Side-chain substitutions in a minibinder against BsuPI

The binder covers a surface of strands and loops on the intracellular proteinase inhibitor BsuPI, from Bacillales. This surface includes a proline-rich loop, exposed tyrosines, and both acidic and basic side chains. The binder, a minibinder of 64 residues, meets it with its second and third strands, neighbouring loops and a helix.

Target sequence: MKKAFLVLIFIVFATGCSNETEKPGPVLHQETIGDLAYEIKLSNNHFGMNEEIEVFTTVTNRGKETLTYVSGSSSCPNHAAVDIVHQESTTRLAIKPYGPCTADLGKSILEPGQVVEDKSIFIGEYYSKSGLEPALPGTYDVEIALPPEDVKRTEDYQSIPINPRPSTKTQIILSDNR

Starting binder sequence: MKVTKVEVLEPTAGGYAAVRLTDKDGNTLDIVYNFPSPKPRPLEEVAREAEEYARAIARQYLDQ

Backbone model:
Amino acid sequence: MKKAFLVLIFIVFATGCSNETEKPGPVLHQETIGDLAYEIKLSNNHFGMNEEIEVFTTVTNRGKETLTYVSGSSSCPNHAAVDIVHQESTTRLAIKPYGPCTADLGKSILEPGQVVEDKSIFIGEYYSKSGLEPALPGTYDVEIALPPEDVKRTEDYQSIPINPRPSTKTQIILSDNR
Amino acid sequence: MKVTKVEVLEPTAGGYAAVRLTDKDGNTLDIVYNFPSPKPRPLEEVAREAEEYARAIARQYLDQ
């Protein structure tokens, strides 16, 4: 019987693995898209499934026009829109539940040259119809943007889709490495 | 507050929703699901996430 078959399978698996995780360490990702300069910081590009994932963001207006954005609840304002999405399944990490916030939709401005900072905390779970369920291990996109200029509601509680701002993204790995 | 009902009132494609919590005595608390997204999202998905978020809030901060 030929045994070369086993060697070829082993080599293929070794070369087919994802390599973005070869150098664990802090994430600092910066990108300017049009008039918006973005920064994403995380303490690590690897997280265990039981670790909280803090995403620190800055958004700078490098243009000449004042920008208006929906910052959300006046008691819990947002200065960035942030998602963490599993590449293979598109499941989204749950934001950590944060105490009750007022149900208002405030707006903020970002003047030319102004910088706003924010922090978002995610957990290694996702919101399913059964509640919070463990997230899938693998590669996740961390995507941010300045929040949209407006959201529109109708009298029948339907919403008109909004145009998102340009975004930037970086990657992290979630694993069962305990 | 002992929450007995959770209603998503106003989901948006931007990832925001108004959520009403009601207790057994009919008292209400309206909160925002304050989860903005860089990309537009299906309204049904935002509503589902907002409901489960609000239930998590109730368990952690209100129904103790």
């Amino acid at each position: 019987m030929k045994k070369a078959f086993l060697v070829l399978i082993f080599i293929v698996f070794a070369t087919g693995c994802s390599n973005e995780t070869e150098k664990p360490g802090p994430v600092l990702h910066q990108e300017t898209i049009g008039d918006l300069a973005y920064e994403i910081k995380l303490s690590n590009n690897h997280f265990g499934m039981n670790e909280e994932i803090e995403v620190f963001t800055t958004v700078t207006n490098r243009g000449k026009e004042t920008l208006t954005y929906v910052s959300g609840s006046s008691s819990c304002p947002n200065h960035a829109a942030v998602d963490i999405v599993h590449q293979e399944s598109t499941t989204r990490l749950a934001i950590k539940p944060y105490g009750p916030c007022t149900a208002d939709l405030g707006k903020s401005i970002l003047e030319p040259g102004q910088v706003v900072e924010d922090k978002s905390i995610f957990i290694g779970e996702y919101y399913s119809k059964s509640g919070l369920e463990p997230a899938l291990p693998g590669t996740y996109d961390v995507e941010i943007a300045l929040p949209p200029e407006d959201v529109k509601r109708t009298e029948d509680y339907q919403s008109i889709p909004i145009n998102p701002r340009p975004s930037t993204k970086t990657q992290i790995i979630l694993s069962d490495n305990r | 507050m002992k929450v007995t009902k959770v209603e998503v009132l106003e989901p948006t494609a931007g990832g925001y929703a108004a959520v009403r919590l009601t207790d057994k005595d009919g008292n209400t608390l309206d909160i925002v699901y304050n989860f903005p997204s860089p990309k537009p999202r299906p309204l049904e998905e935002v509503a589902r996430e907002a409901e489960e978020y609000a239930r998590a809030i109730a368990r952690q901060y209100l129904d103790q």

All structures and binding effects described here are computed with a model rather than measured. Each variant is made from the best design so far and compared with it, and substituted positions always belong to the binder.

1. Substituting R to H at position 48, in the helix, leaves predicted binding essentially unchanged. Both side chains rest against target K129, and histidine adds a hydrogen bond to the backbone of target S128. Neither this bond nor new contacts from binder L43 bring a clear benefit, so arginine stays.

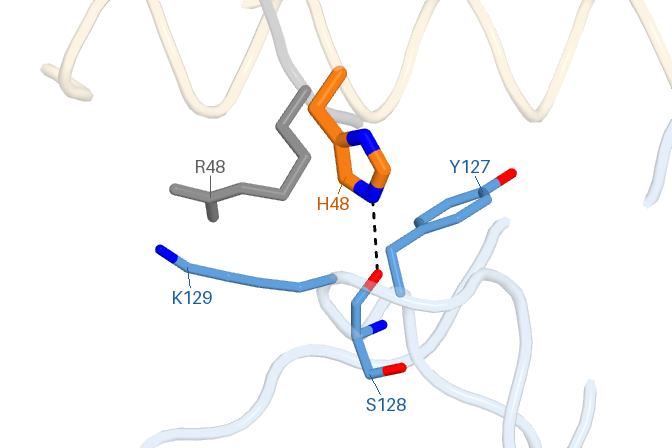
R to H at position 48 beside target Y127, S128 and K129, with the old side chain gray, the new one orange and target residues blue. Here and below, any dashes link polar atoms that lie close in one sampled model; the description keeps to bonds found in a majority of the models.

2. This variant combines E to Q at loop position 10 with E to R at position 49 and Q to Y at position 60 in the helix. Predicted binding is reduced. The glutamates lose their salt bridges to target R153 and R92, respectively, and the new arginine sits near the like-charged R92. These electrostatic changes plausibly outweigh the tyrosine's closer contact with target P97, although no substitution is isolated.

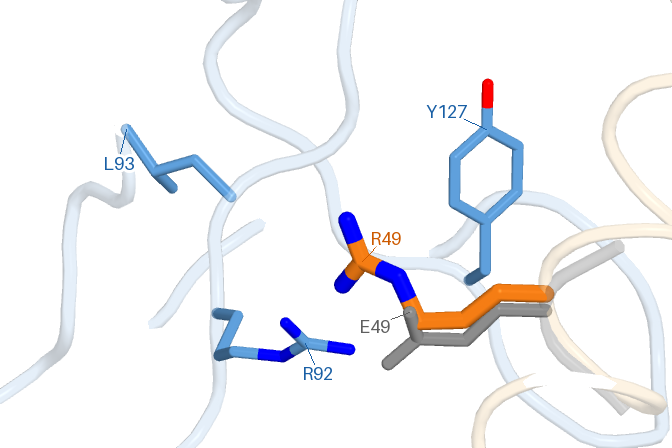
E to R at position 49, with target R92, L93 and Y127.

3. The calculation is indifferent to E to S at helix position 52. Serine keeps the contact with target Y127 and trades that with G131 for a hydrogen bond to the target backbone at S128. The long acidic side chain appears dispensable, but the variant is not adopted.

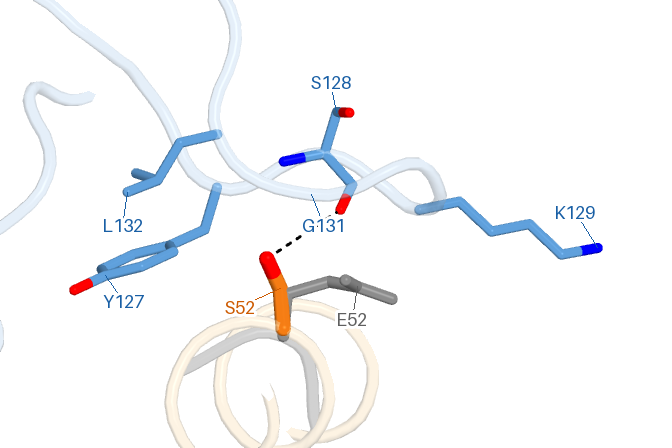
E to S at position 52, with target Y127, S128, K129 and G131.

4. F to L at position 35, in the loop after the third strand, is disfavored by the calculation. Leucine lies against target I95, as phenylalanine does, and also reaches target F122. The contacts do not explain the loss, and phenylalanine remains.

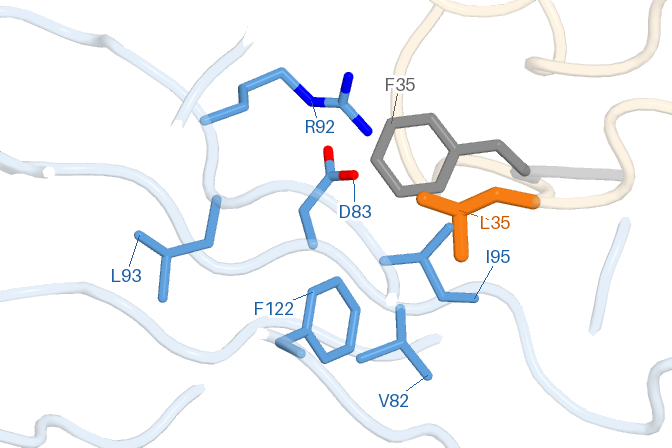
F to L at position 35, with target R92, I95 and F122.

5. With E to Q at helix position 49 alone, predicted binding is reduced. Glutamine preserves the contact with target Y127 but cannot form the salt bridge to target R92. Because the two side chains are similar in size, the charge is probably what matters. Binder E45 pairs with R92 instead, apparently without making up the difference.

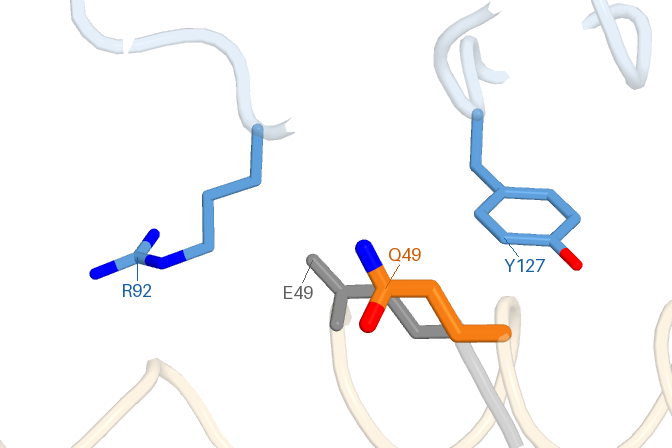
E to Q at position 49, with target R92 and Y127.

6. V to L at position 32, in the third strand, improves predicted binding. The backbone hydrogen bond with target C101 and the contact with target S73 persist, while packing against C101 and A103 is lost. The longer side chain may fit this loop surface better, though the contacts alone do not show why. This variant becomes the best design so far.

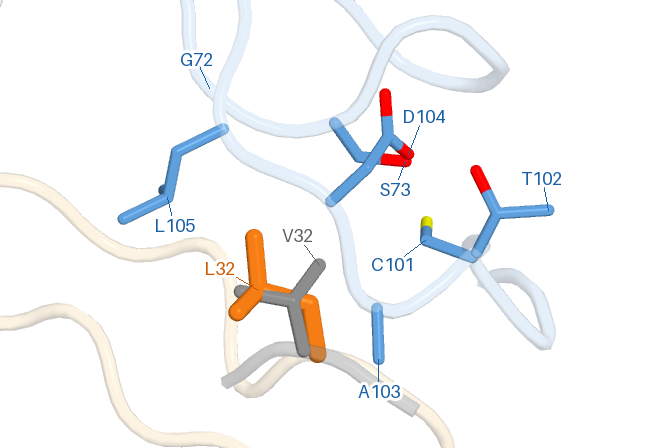
V to L at position 32, with target S73, C101, A103 and L105.

7. Predicted binding is unchanged by E to A at helix position 52. Alanine meets target Y127 and G131 just as glutamate does, suggesting that a methyl group supplies the packing needed here. The substitution is not carried forward from this variant.

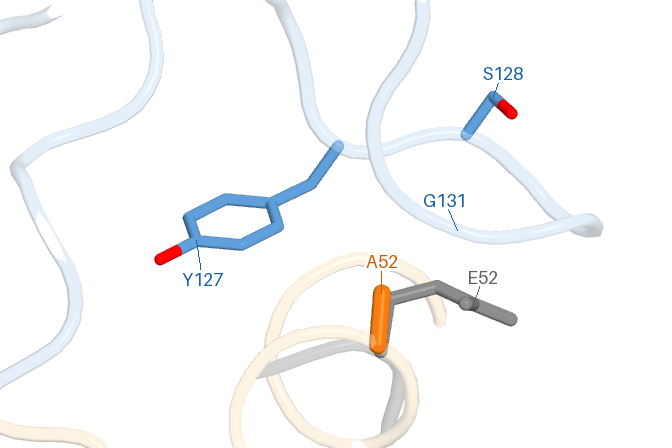
E to A at position 52, with target Y127, S128 and G131.

8. Y to I at position 33 in the third strand, together with E to L at position 49 and Y to E at position 53 in the helix, greatly reduces predicted binding. Beforehand, binder Y33 only grazes the target, E49 pairs with target R92, and binder Y53 lies on target P97 and hydrogen bonds to the Y98 backbone. The variant cannot be placed reliably, so its contacts are unknown, but losing both helix interactions is a plausible cause.

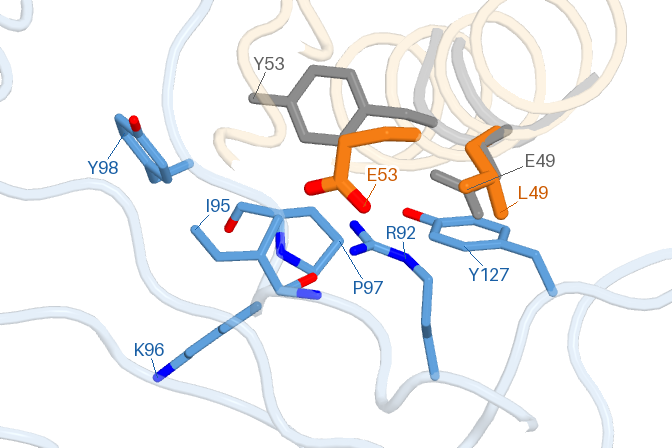
Y to E at position 53 and E to L at position 49, laid onto the earlier design's pose, with target R92, P97, Y98 and Y127.

9. The combination of I to A at strand position 31, E to L at position 49 and E to D at position 52 is strongly disfavored by the calculation. Alanine still touches target P100 and aspartate hydrogen bonds to target Y127, but leucine cannot pair with target R92. The helix also loses contacts with target P97 and Y98. The missing salt bridge probably contributes, as in variant 5, though it may not account for the whole loss.

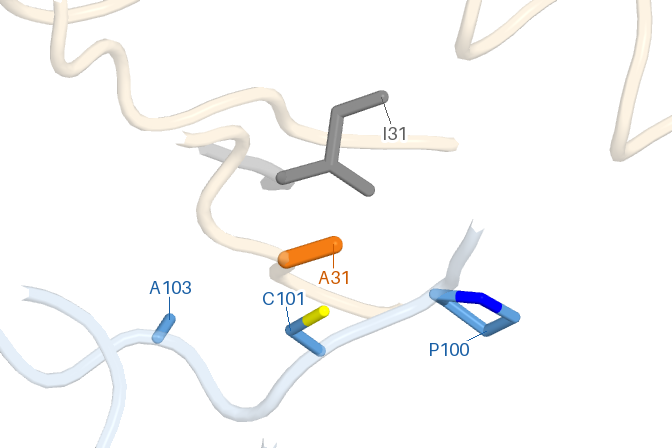
I to A at position 31, with target P100, C101 and A103.

10. E to P at loop position 10 accompanies L to D at position 43 and Y to F at position 61 in the helix, and predicted binding is reduced. Proline gives up the salt bridge to target R153, aspartate adds hydrogen bonds to target S159, and the aromatic ring shifts from target Y98 to P100. Variant 2 also loses this salt bridge, but neither variant isolates its effect.

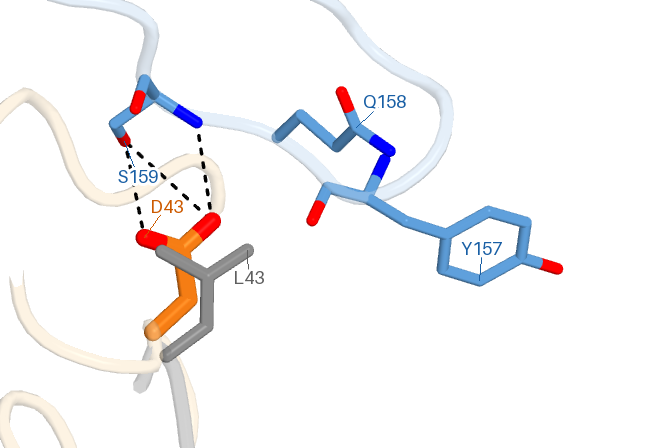
L to D at position 43, with target Y157, Q158 and S159.

11. Together, P to A at loop position 11, I to F at strand position 31 and K to E at loop position 39 leave predicted binding about the same. Position 11 makes no lasting contact in either form, and phenylalanine takes isoleucine's place against target P100. Glutamate turns a salt bridge with target E143 into a like-charge encounter, so either that bridge matters little or another substitution compensates. None is retained.

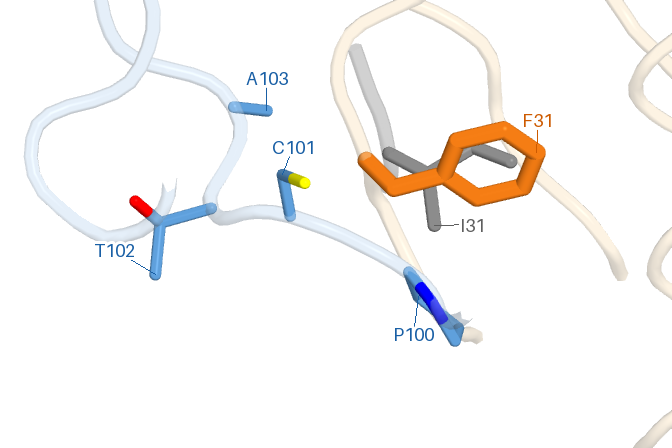
I to F at position 31, with target P100, C101, T102 and A103.

12. A variant with A to F at loop position 13, E to V at position 49 and Y to F at position 53 has sharply reduced predicted binding. The original alanine has no persistent target contact, and the variant's placement is too uncertain to assign new ones. Valine lacks the charge that pairs with target R92, and phenylalanine lacks a hydroxyl for the target Y98 backbone. Either loss may contribute.

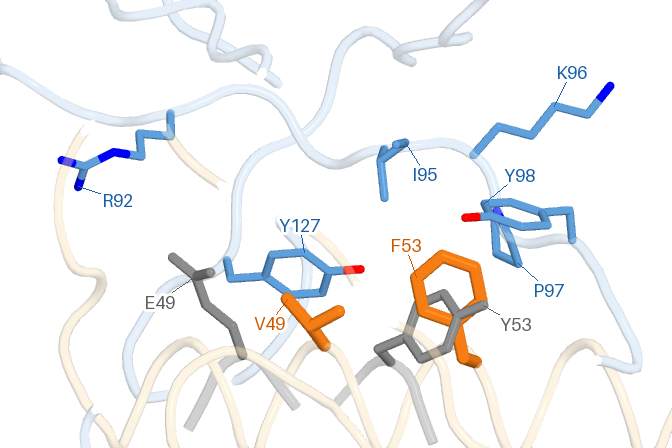
Y to F at position 53 and E to V at position 49, with target R92, P97, Y98 and Y127.

13. The helix substitutions R to I at position 48, E to A at position 52 and I to V at position 57 are jointly favored by the calculation. Isoleucine contacts target S128 as well as K129, and alanine stays against target Y127 and G131. Valine keeps target P100 but withdraws from P97 and Y98. Since the alanine alone is neutral, the gain probably involves position 48, position 57 or the combination. All three pass into the best design so far.

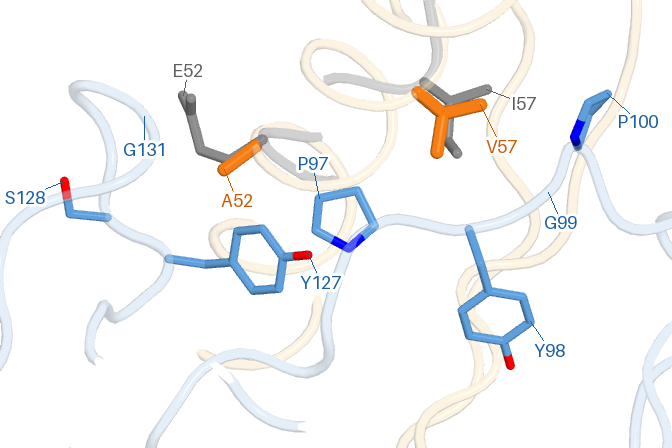
I to V at position 57 and E to A at position 52, with target P97, P100, Y127 and G131.

14. Y to K at position 16 in the second strand, with D to G at position 30 and I to G at position 31 in the third, reduces predicted binding. The tyrosine hydrogen bonds to the target V70 backbone and nestles among V70, G72, L105 and V151, a patch that lysine only skims. Position 30 remains marginal, while position 31 loses most of its contact with target P100. Adjacent glycines may also loosen the strand, and these effects cannot be separated.

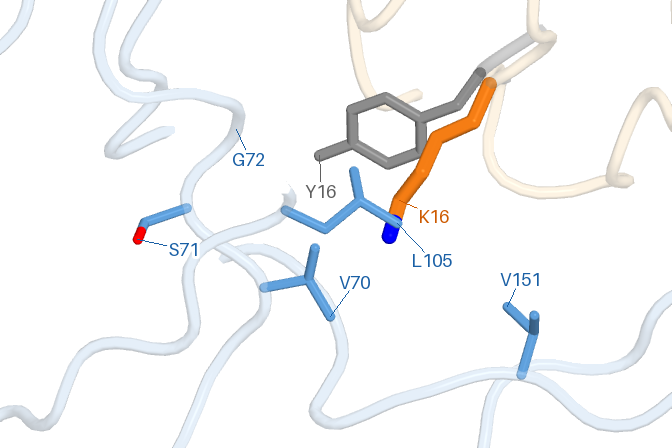
Y to K at position 16, with target V70, G72, L105 and V151.

15. Q to M at position 60, late in the helix, makes no clear difference to predicted binding. Both side chains lean on target P97, so greater hydrophobicity seems to add little here. Glutamine is kept.

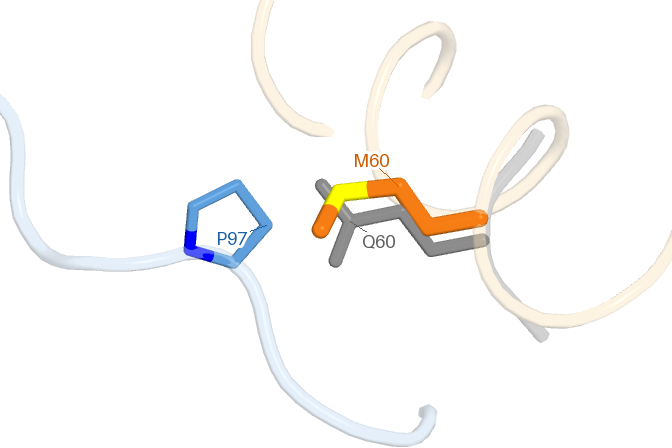
Q to M at position 60, with target P97.

16. With F to S at loop position 35, predicted binding is improved. Phenylalanine lies against target R92, I95 and F122, whereas serine keeps the I95 contact and hydrogen bonds to R92 through both side chain and backbone. Given the loss with leucine, the benefit probably reflects these polar interactions more than simple removal of the ring. Serine is adopted.

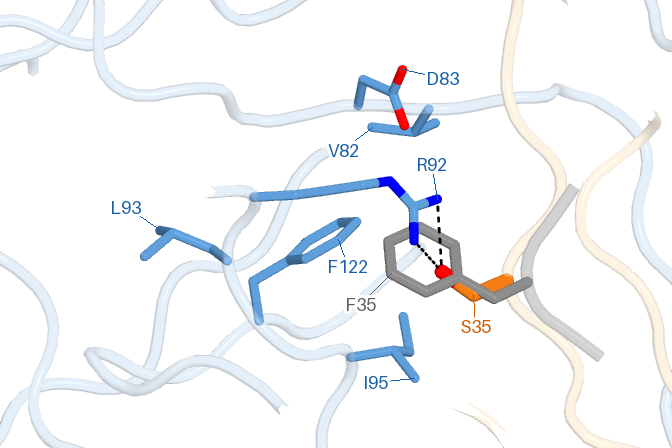
F to S at position 35, with target R92, I95 and F122.

Variant 16 is the best design overall, carrying binder L32, S35, I48, A52 and V57. Its predicted binding is greatly improved over the start, and its interface is modelled with confidence.

Final binder sequence: MKVTKVEVLEPTAGGYAAVRLTDKDGNTLDILYNSPSPKPRPLEEVAIEAEAYARAVARQYLDQ

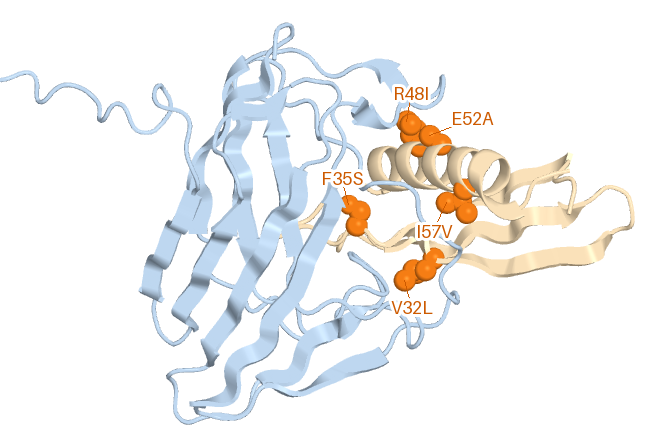
The final complex, with the target pale blue, the binder pale orange and side chains that differ from the start as orange spheres.

The predictions favor a binder that offers polar partners to target R92: glutamate at position 49 for a salt bridge and serine at position 35 for hydrogen bonds. They also favor leucine over valine at position 32, where the strand pairs with the target C101 backbone. Single substitutions support each of these choices.

Combined substitutions suggest, less firmly, keeping tyrosine at position 16 near target V70, tyrosine at 53 near target P97, and a sizeable hydrophobic residue at 31 against target P100. Isoleucine, alanine and valine at 48, 52 and 57 are favored as a set, while positions 52 and 60 tolerate some variety. Binder N34 and P36 to P38 also carry modelled contacts, but are untested. The calculations argue against removing the negative charge at 49 or placing leucine at 35, and more tentatively against lysine at 16, glycines in the third strand and loss of the glutamate at 10.